Scientist: Which surface does the antibody Fv cover on this ABM domain-containing protein from the Terrabacteria group?

Target: MFVRLVRFGFGTGKHAAAQALAAELVPAIGEQKGCNHVSFFGNEDDGEYGLVVHWETKADADAAAAVIQPRLQAGLAGNVQAFPHIHLFEVIESRP

Starting Fv: VH: EVQLQQSGPELVKPGASVKISCKASGYTDSNFYTNWMKQSPEKSLEWIGEIFNSKGRTTDNQKFKAKATLTVDKSSSTAYMQLKSLTSEDSAVYYCARGVNEYWGQGTSVTVSS VL: DIVLTQSPASLAVSLGQRATISCRASESDGGSGYLWQQWYQQKPGQPPKVLIYAVDKLASGVPARFSGSGSGTDFSLNIHPVEEDDIAMYFCQQHYGDPLTFGGGTKLEIK

Backbone model:
């Protein structure tokens, strides 16, 4: 099992833009093969936001990246105050 | 619009330290990232790291981790980069930039000479 | 580190023609590592200026004769028609893998 962590800084005053992006991305990510869970999160006070996605396999995570990234890029363009950080991790331990 | 004003040129001896400032004006809020870049005489660009000005959290290029220290003073909207133990290899123009690098400072020339 | 290789290193183009600069990354992460790819123009004595952000988005105030494209490990900057004001160095940049890296640059000249 794998986790893709995306972090990005929209900055303060852009919470509505973050909510709109979440409303578009969360369903689209949830439809991808091997997606076990997706959360879009943020802190309105410091303008830091992110996305965590649980994948069954690395192959599922890699395949989904090609589908999701154009939408992520379109939503981030013109809104971010920093370069996005994207990392894929293998799950070492988890529980429900 | 947003402007980034860097501190002036530095002419220093080997082994010295310098602290370059990058003051933002024209507005954005206090929650922003500052990137720092080195451009050597052969025109290559290298990323030194970024700092989140609100929290002082950094992401550093490991190549520069022993050389450069990034800090902020968010009350004055000023980011700083300190370069230590300078050698001739550190002679370059140093830039700050904000956002996804759409706003750049004018550059700070550092010359290390014996 | 992701190495960005630009080609050509130097390019001479007639006024009004098309210039194409390519940027190739040493690694791909299913395309994700390169979605935040940018192009910069730098004239002597000036800081770099962003032309294209997020692969293909034109930066504010940049003429529409500049365009970006690409995916995976292969990205391109196109300038059409080329004008005298376009004489400069051009750099590509990627940011999904730390560290953020730049290409070595391409010098554009008018022949």
């Amino acid at each position: 099992m794998f986790v893709r962590l995306v972090r990005f800084g929209f900055g303060t005053g852009k919470h509505a833009a973050a909510q709109a992006l979440a409303a578009e991305l969360v369903p689209a990510i949830g439809e991808q093969k091997g997606c076990n869970h997706v959360s879009f999160f943020g802190n309105e006070d410091d303008g830091e936001y992110g996305l965590v996605v649980h994948w069954e396999t690395k192959a599922d995570a890699d395949a989904a990246a090609a589908v999701i990234q154009p939408r992520l890029q379109a939503g981030l363009a013109g809104n971010v105050q920093a370069f996005p950080h994207i990392h894929l991790f293998e799950v070492i331990e988890s529980r429900p | 619009e947003v402007q980034l004003q860097q501190s002036g040129p530095e002419l220093v001896k080997p082994g010295a330290s310098v602290k370059i400032s990058c003051k933002a004006s024209g507005y954005t809020d206090s929650n922003f990232y500052t990137n720092w870049m080195k451009q050597s005489p052969e025109k290559s660009l290298e990323w030194i790291g970024e700092i989140f000005n609100s929290k002082g959290r950094t992401t550093d290029n490991q190549k520069f981790k022993a050389k450069a220290t990034l800090t902020v003073d968010k009350s004055s909207s000023t980011a700083y980069m300190q370069l230590k133990s300078l050698t001739s290899e550190d002679s370059a123009v140093y830039y700050c930039a904000r956002g996804v690098n759409e706003y750049w400072g004018q550059g700070t020339s550092v010359t290390v000479s014996s | 580190d992701i190495v960005l290789t630009q080609s050509p290193a130097s390019l001479a183009v007639s006024l009004g023609q098309r210039a194409t600069i390519s940027c190739r990354a040493s690694e791909s992460d299913g395309g994700s590592g390169y979605l935040w790819q940018q192009w910069y123009q730098q004239k002597p004595g000036q800081p770099p200026k962003v032309l294209i952000y997020a692969v293909d988005k034109l930066a504010s105030g940049v003429p529409a004769r500049f365009s970006g494209s690409g995916s995976g490990t292969d990205f391109s900057l196109n300038i059409h028609p080329v004008e005298e004001d376009d004489i400069a160095m051009y750099f590509c940049q990627q940011h999904y893998g730390d560290p953020l890296t730049f290409g070595g640059g391409t010098k554009l000249e008018i022949k």

Colleague: It spans a hydrophobic loop, neighbouring strands and a helix, with an acidic patch to one side. All structures and outcomes here are computed, not measured. Numbering is sequential along each chain, and each round starts from the running best.

Scientist: What does heavy-chain Asn31Ala/Val100Tyr do?

Colleague: It ranks lower. In CDR-H1, alanine gives up asparagine's hydrogen bond to the target's Asp45 backbone and rests against target Gly11 and Gly47. In CDR-H3, tyrosine meets target Phe83, as valine does. Neither substitution can be blamed individually.

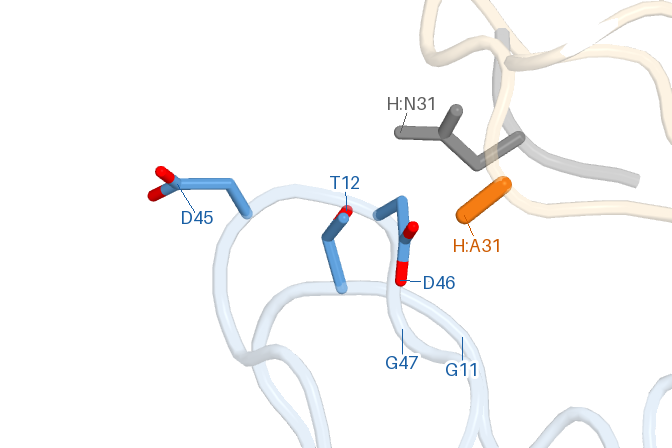
Heavy-chain Asn31Ala near target Thr12, Asp45 and Asp46, with the old side chain gray, the new one orange and target residues blue. Each close-up shows one of several predicted models, with close polar atoms joined by dashes; a bond that most other predictions lack is treated as absent in the text.

Scientist: And heavy-chain Arg57Tyr with light-chain Tyr53Asn?

Colleague: That is predicted to be neutral. The CDR-H2 arginine's salt bridge to target Glu48 disappears, as does the framework tyrosine's contact with target Ala77. Relieving repulsion from target Arg7 may compensate.

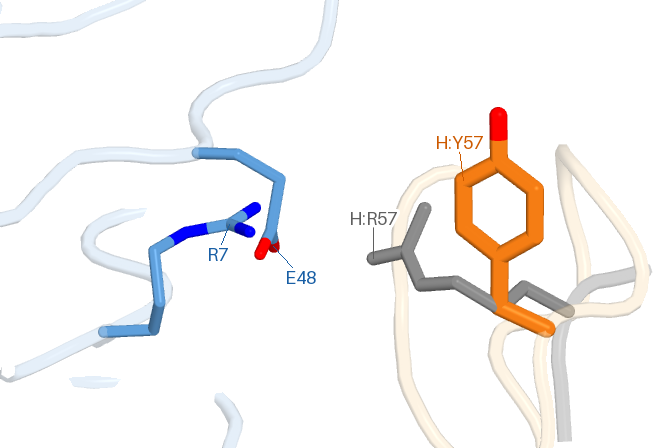
Heavy-chain Arg57Tyr beside target Arg7 and Glu48.

Scientist: What about light-chain Asp29Leu/Gly30Leu?

Colleague: It ranks about level. These CDR-L1 positions hardly reach the target before or after, so the leucines apparently find nothing to bury against.

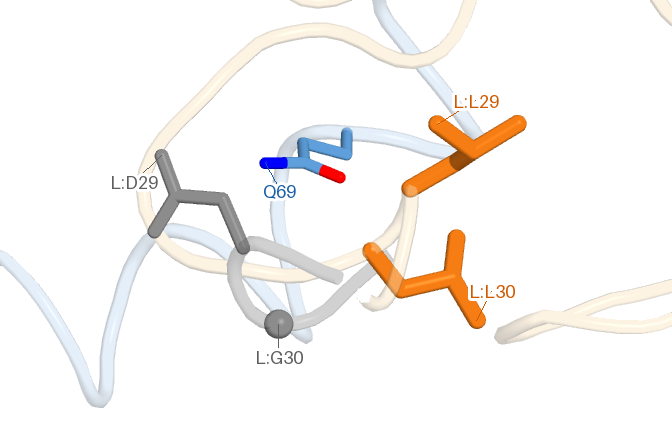
Light-chain Asp29Leu/Gly30Leu and target Gln69, with the old binder overlaid on the new pose.

Scientist: Heavy-chain Tyr33Arg/Gly99His with light-chain Gln38Val?

Colleague: It ranks far lower, and the pose is too uncertain to describe new contacts. The original tyrosine hydrogen-bonds to target Glu48, while the glycine and glutamine border target Phe83, so several parts of the fit may be disturbed.

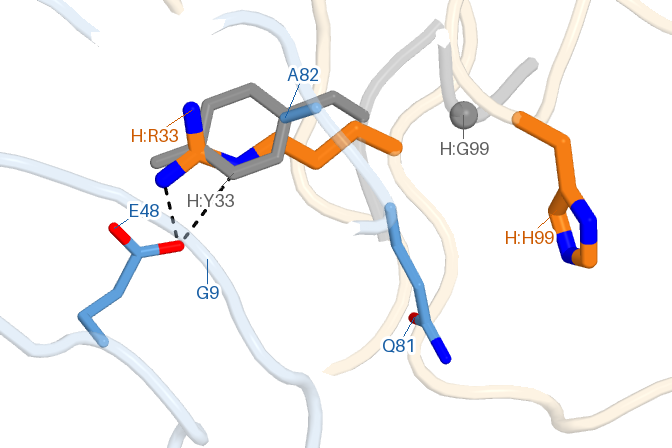
Heavy-chain Tyr33Arg/Gly99His with target Glu48, Gln81 and Ala82.

Scientist: How does heavy-chain Lys55Glu with light-chain Val55Glu fare?

Colleague: The prediction is essentially unchanged. Replacing lysine puts a like charge beside target Asp46, with no evident net penalty. The light-chain position only grazes target Gln73 either way.

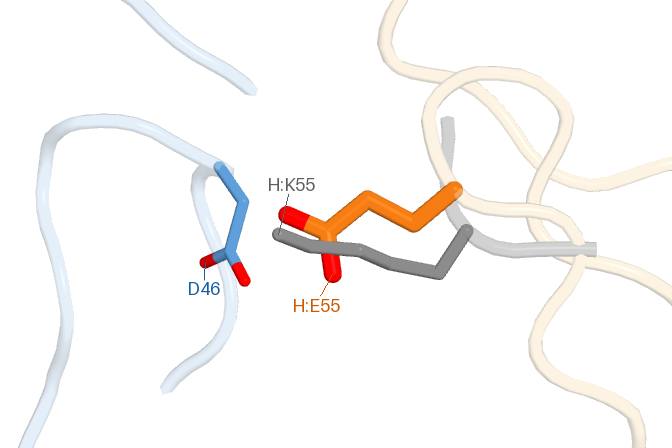
Heavy-chain Lys55Glu beside target Asp46.

Scientist: And heavy-chain Phe32Tyr/Ser54Lys?

Colleague: This is expected to help and becomes the running best. Neither old residue holds a steady contact. Now the tyrosine lies against target Gln81, while the CDR-H2 lysine hydrogen-bonds to the target's Asp45 backbone and forms a salt bridge with its Asp46. Heavy-chain Lys55 also pairs with that aspartate, suggesting the patch suits positive charge.

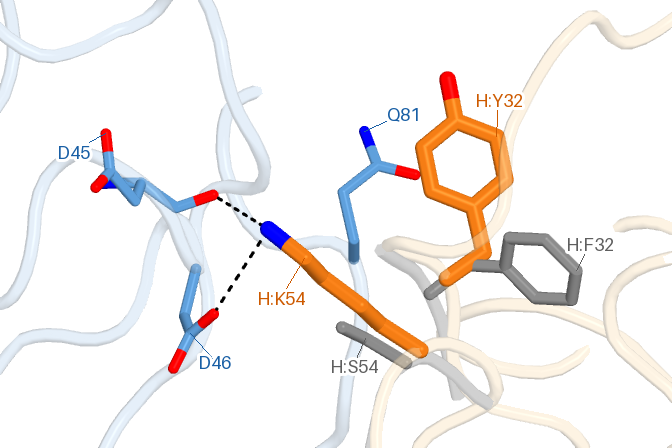
Heavy-chain Phe32Tyr/Ser54Lys with target Asp45, Asp46 and Gln81.

Scientist: What happens with light-chain Tyr96Ile/Asp98Leu?

Colleague: It comes out behind in the prediction. In CDR-L3, isoleucine loses most of tyrosine's contact with target Ile86. Leucine touches target His85 but cannot keep aspartate's hydrogen bond to it.

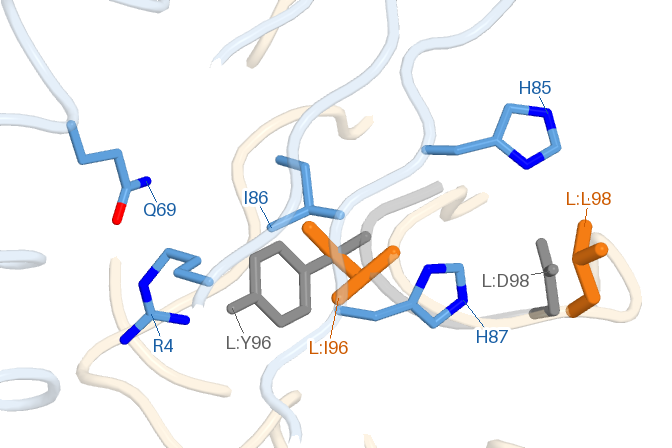
Light-chain Tyr96Ile/Asp98Leu near target His85, Ile86 and His87.

Scientist: Heavy-chain Asn31Ala with light-chain Tyr34Val?

Colleague: That ranks higher, and both carry forward. Alanine drops a hydrogen bond to target Thr12. Valine replaces a scarcely engaged ring, and its backbone hydrogen-bonds to target Gln69. Since the alanine also appears in a losing round, valine may drive the gain, though the backgrounds differ.

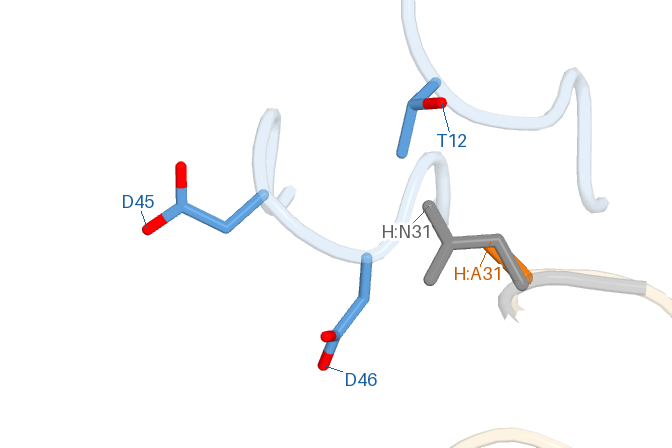
Heavy-chain Asn31Ala with target Thr12, Asp45 and Asp46.

Scientist: What about light-chain Gly30Ser/Gly33Pro?

Colleague: It is predicted to be beneficial, and both join the running best. Serine only brushes target Asp62. Proline nestles against target Arg4, Ala65, Leu72 and Ile86, where glycine has no lasting contact. Its ring plausibly fills space while stiffening CDR-L1.

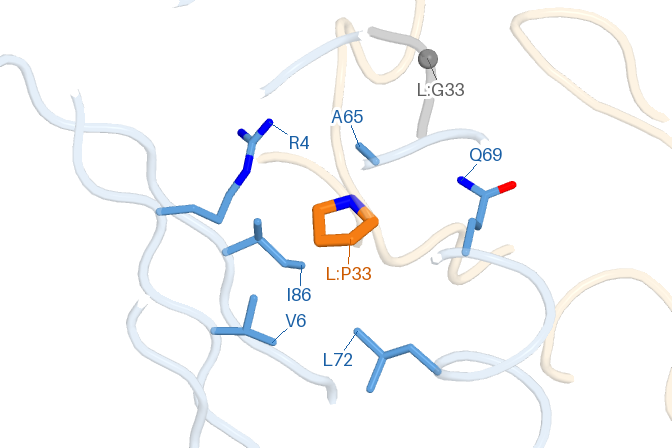
Light-chain Gly33Pro among target Arg4, Ala65, Leu72 and Ile86, with the old binder overlaid on the new pose.

Scientist: And light-chain Tyr53Phe/Gln93Tyr?

Colleague: The pair is expected to hurt. The positions keep their respective contacts with target Ala77 and Phe83, while light-chain His95 shifts from target His85 to Pro84. The contacts offer no clear explanation.

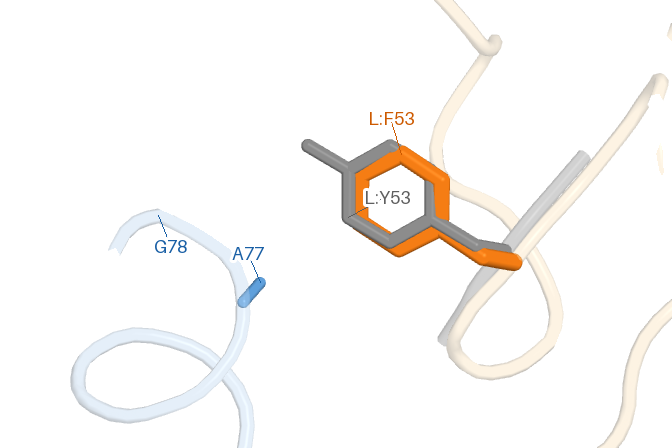
Light-chain Tyr53Phe beside target Ala77 and Gly78.

Scientist: How does light-chain Val34Asn/Lys57Asn do?

Colleague: It ranks lower. In the running best, valine sits against target Leu72, Leu76, Pro84 and Ile86. Polar asparagine leaves that hydrophobic patch, and neighbouring backbone hydrogen bonds vanish. Replacing the CDR-L2 lysine also reduces contact with target Ala77.

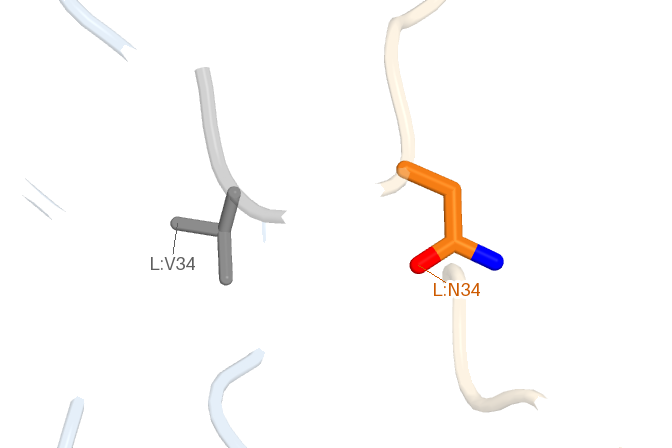
Light-chain Val34Asn, with the old binder overlaid on the new pose.

Scientist: Heavy-chain Lys55Arg/Val100Tyr with light-chain His95Phe?

Colleague: This comes out ahead in the prediction, and all three are kept. Arginine preserves the salt bridge to target Asp46. Tyrosine covers target Val80, Gln81 and Phe83, where valine meets Ala82 and Phe83. Phenylalanine loses histidine's hydrogen bond to the target's Pro84 backbone but stays against its Phe83 and His85. Fuller aromatic packing around this loop may explain the gain.

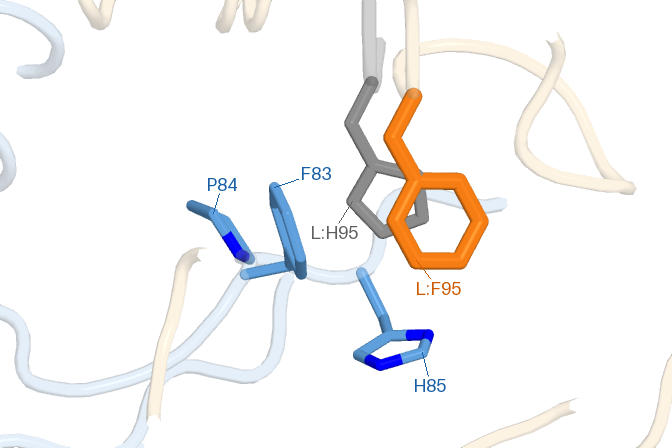
Light-chain His95Phe with target Phe83, Pro84 and His85.

Scientist: What about heavy-chain Gly99Glu with light-chain Tyr53Lys?

Colleague: It is predicted to be strongly deleterious. Glutamate brings charge and bulk beside the target loop, yet only skims its Gln81. Lysine loses tyrosine's hydrogen bond to the target's Ala77 backbone and most of the packing there.

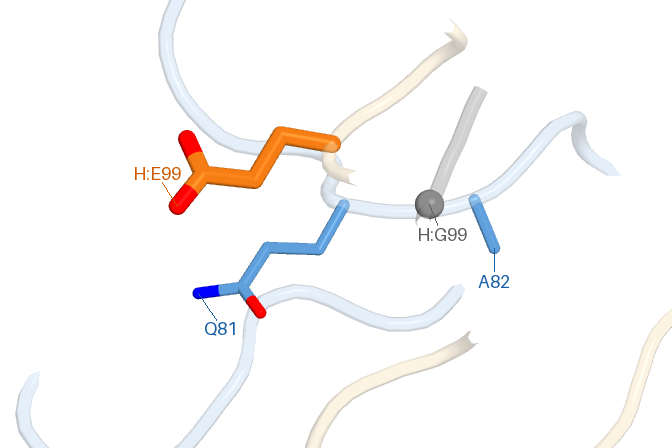
Heavy-chain Gly99Glu near target Gln81 and Ala82.

Scientist: And heavy-chain Phe52Leu with light-chain Val34Met?

Colleague: That ranks far lower. Leucine fails to reproduce the CDR-H2 ring's packing against target Asp46 and Glu48. Methionine leaves target Leu72, Leu76 and Pro84 for Arg4, Ala65 and Gln69, perhaps because it is too long for valine's niche.

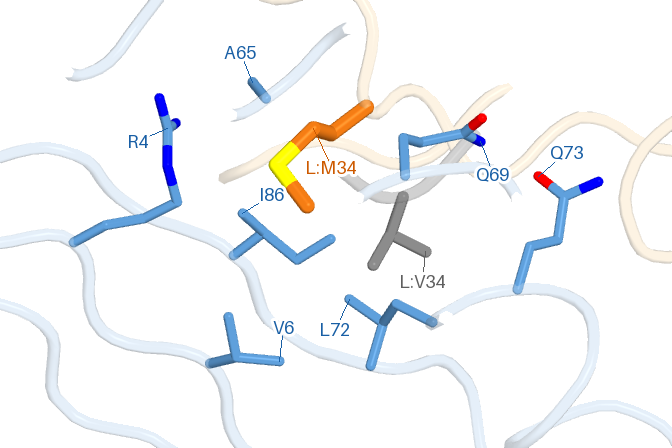
Light-chain Val34Met among target Arg4, Ala65, Gln69, Leu72 and Ile86.

Scientist: What if heavy-chain Phe52Leu accompanies light-chain Tyr53Lys?

Colleague: The design falls far behind in the prediction. The rings' contacts with target Asp46, Glu48 and Ala77 largely disappear, and heavy-chain Tyr33 loses its hydrogen bond to target Glu48. Both substitutions recur in large losses, but neither appears alone.

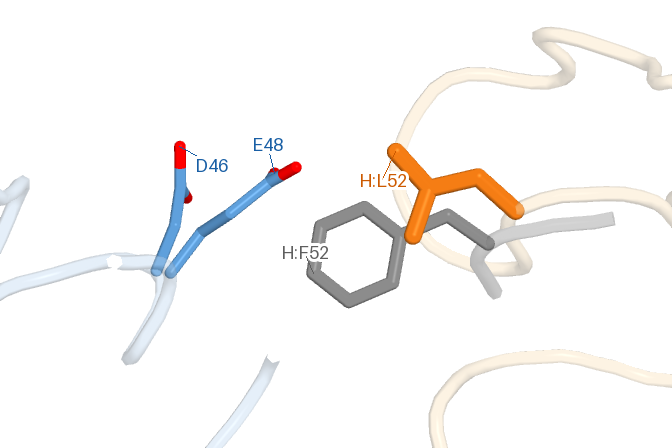
Heavy-chain Phe52Leu beside target Asp46 and Glu48.

Scientist: Heavy-chain Asp29Asn/Tyr33Arg with light-chain Phe95Leu?

Colleague: This is expected to hurt greatly. Arginine trades tyrosine's hydrogen bond to target Glu48 for a salt bridge, but it approaches target Arg7, and heavy-chain Arg57 loses its own bridge. Positive charge may be overcrowded here. Asparagine also keeps less contact with target Thr12, and leucine misses target His85.

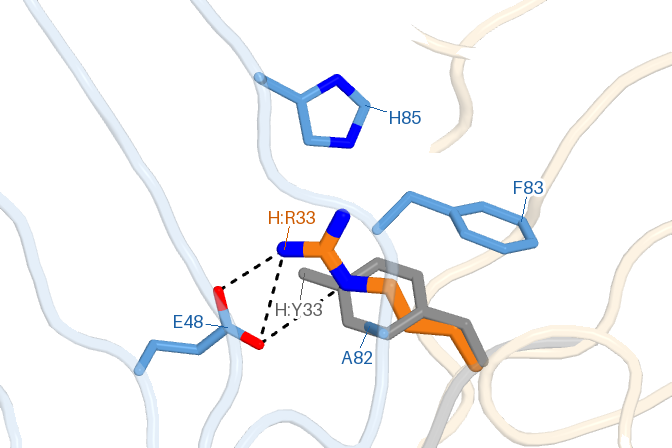
Heavy-chain Tyr33Arg with target Glu48, Ala82 and His85.

Scientist: How about heavy-chain Ala31Ser with light-chain Leu35Asn?

Colleague: It is predicted to be neutral. Packing against target Asp46 and Gln69 fades, but the light-chain backbone still hydrogen-bonds to target Gln73, which may make the side chain less important.

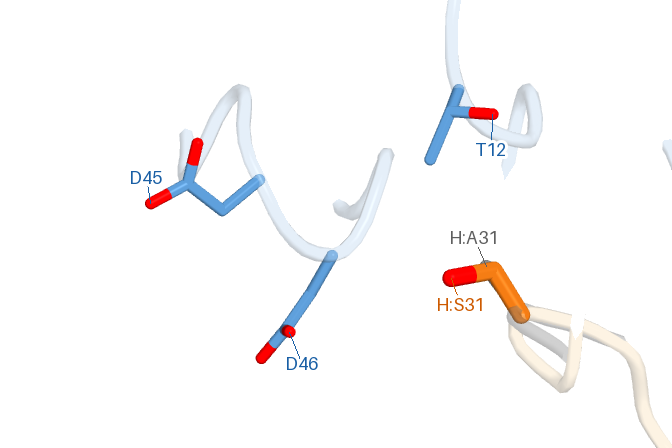
Heavy-chain Ala31Ser near target Thr12, Asp45 and Asp46.

Scientist: And heavy-chain Asp29Ala with light-chain Val34Ala?

Colleague: It ranks lower. Aspartate's hydrogen bonding to target Thr12 is lost. The light-chain alanine gains a backbone hydrogen bond to target Gln69 but seems too small to cover valine's hydrophobic patch.

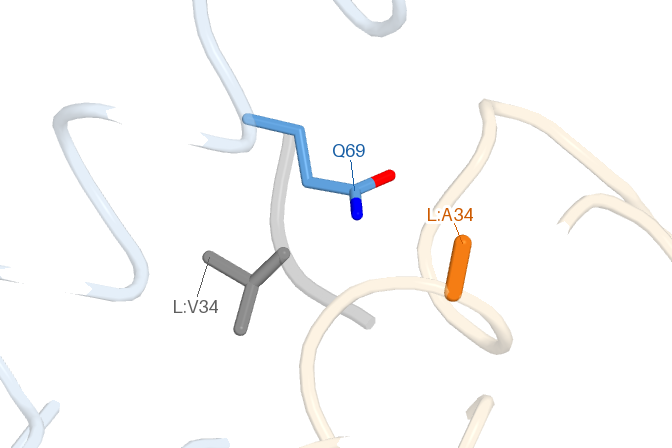
Light-chain Val34Ala and target Gln69, with the old binder overlaid on the new pose.

Scientist: Which design is best overall?

Colleague: The one carrying heavy-chain Asn31Ala/Phe32Tyr/Ser54Lys/Lys55Arg/Val100Tyr and light-chain Gly30Ser/Gly33Pro/Tyr34Val/His95Phe. It ranks far above the start, with a confidently predicted interface.

Final Fv: VH: EVQLQQSGPELVKPGASVKISCKASGYTDSAYYTNWMKQSPEKSLEWIGEIFNKRGRTTDNQKFKAKATLTVDKSSSTAYMQLKSLTSEDSAVYYCARGYNEYWGQGTSVTVSS VL: DIVLTQSPASLAVSLGQRATISCRASESDSGSPVLWQQWYQQKPGQPPKVLIYAVDKLASGVPARFSGSGSGTDFSLNIHPVEEDDIAMYFCQQFYGDPLTFGGGTKLEIK

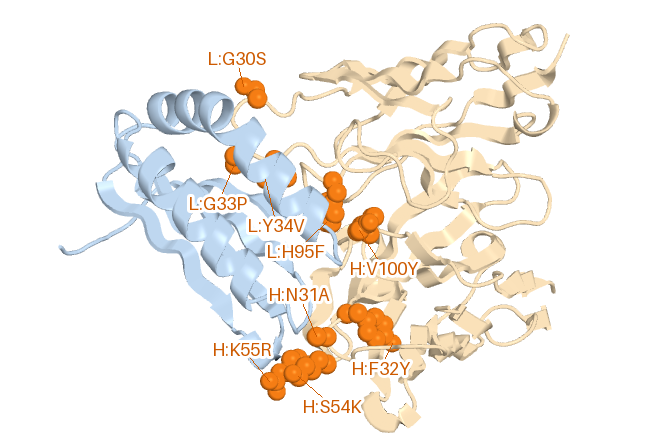
The final complex, with the target pale blue, the binder pale orange and side chains that differ from the start as orange spheres.

Scientist: So what does this target want from a binder?

Colleague: Because substitutions come in groups, individual preferences are inferences. The predictions favor enclosing target Phe83 with aromatic rings from heavy-chain Tyr100 and light-chain Trp36 and Phe95. Against target Leu72 and Ile86, they favor compact hydrophobic residues, light-chain Pro33 and Val34. At the acidic patch, they favor basic heavy-chain residues 54 and 55 beside target Asp46, and heavy-chain Tyr33 and Phe52 against target Glu48. Heavy-chain Asp29 and light-chain Asp98 add hydrogen bonds.

They disfavor polar, longer or smaller replacements for light-chain Val34, arginine at heavy-chain 33, leucine at heavy-chain 52, and bulk at heavy-chain Gly99. Lysine at light-chain 53 also looks worth avoiding, perhaps for its charge, since a round with asparagine there is neutral.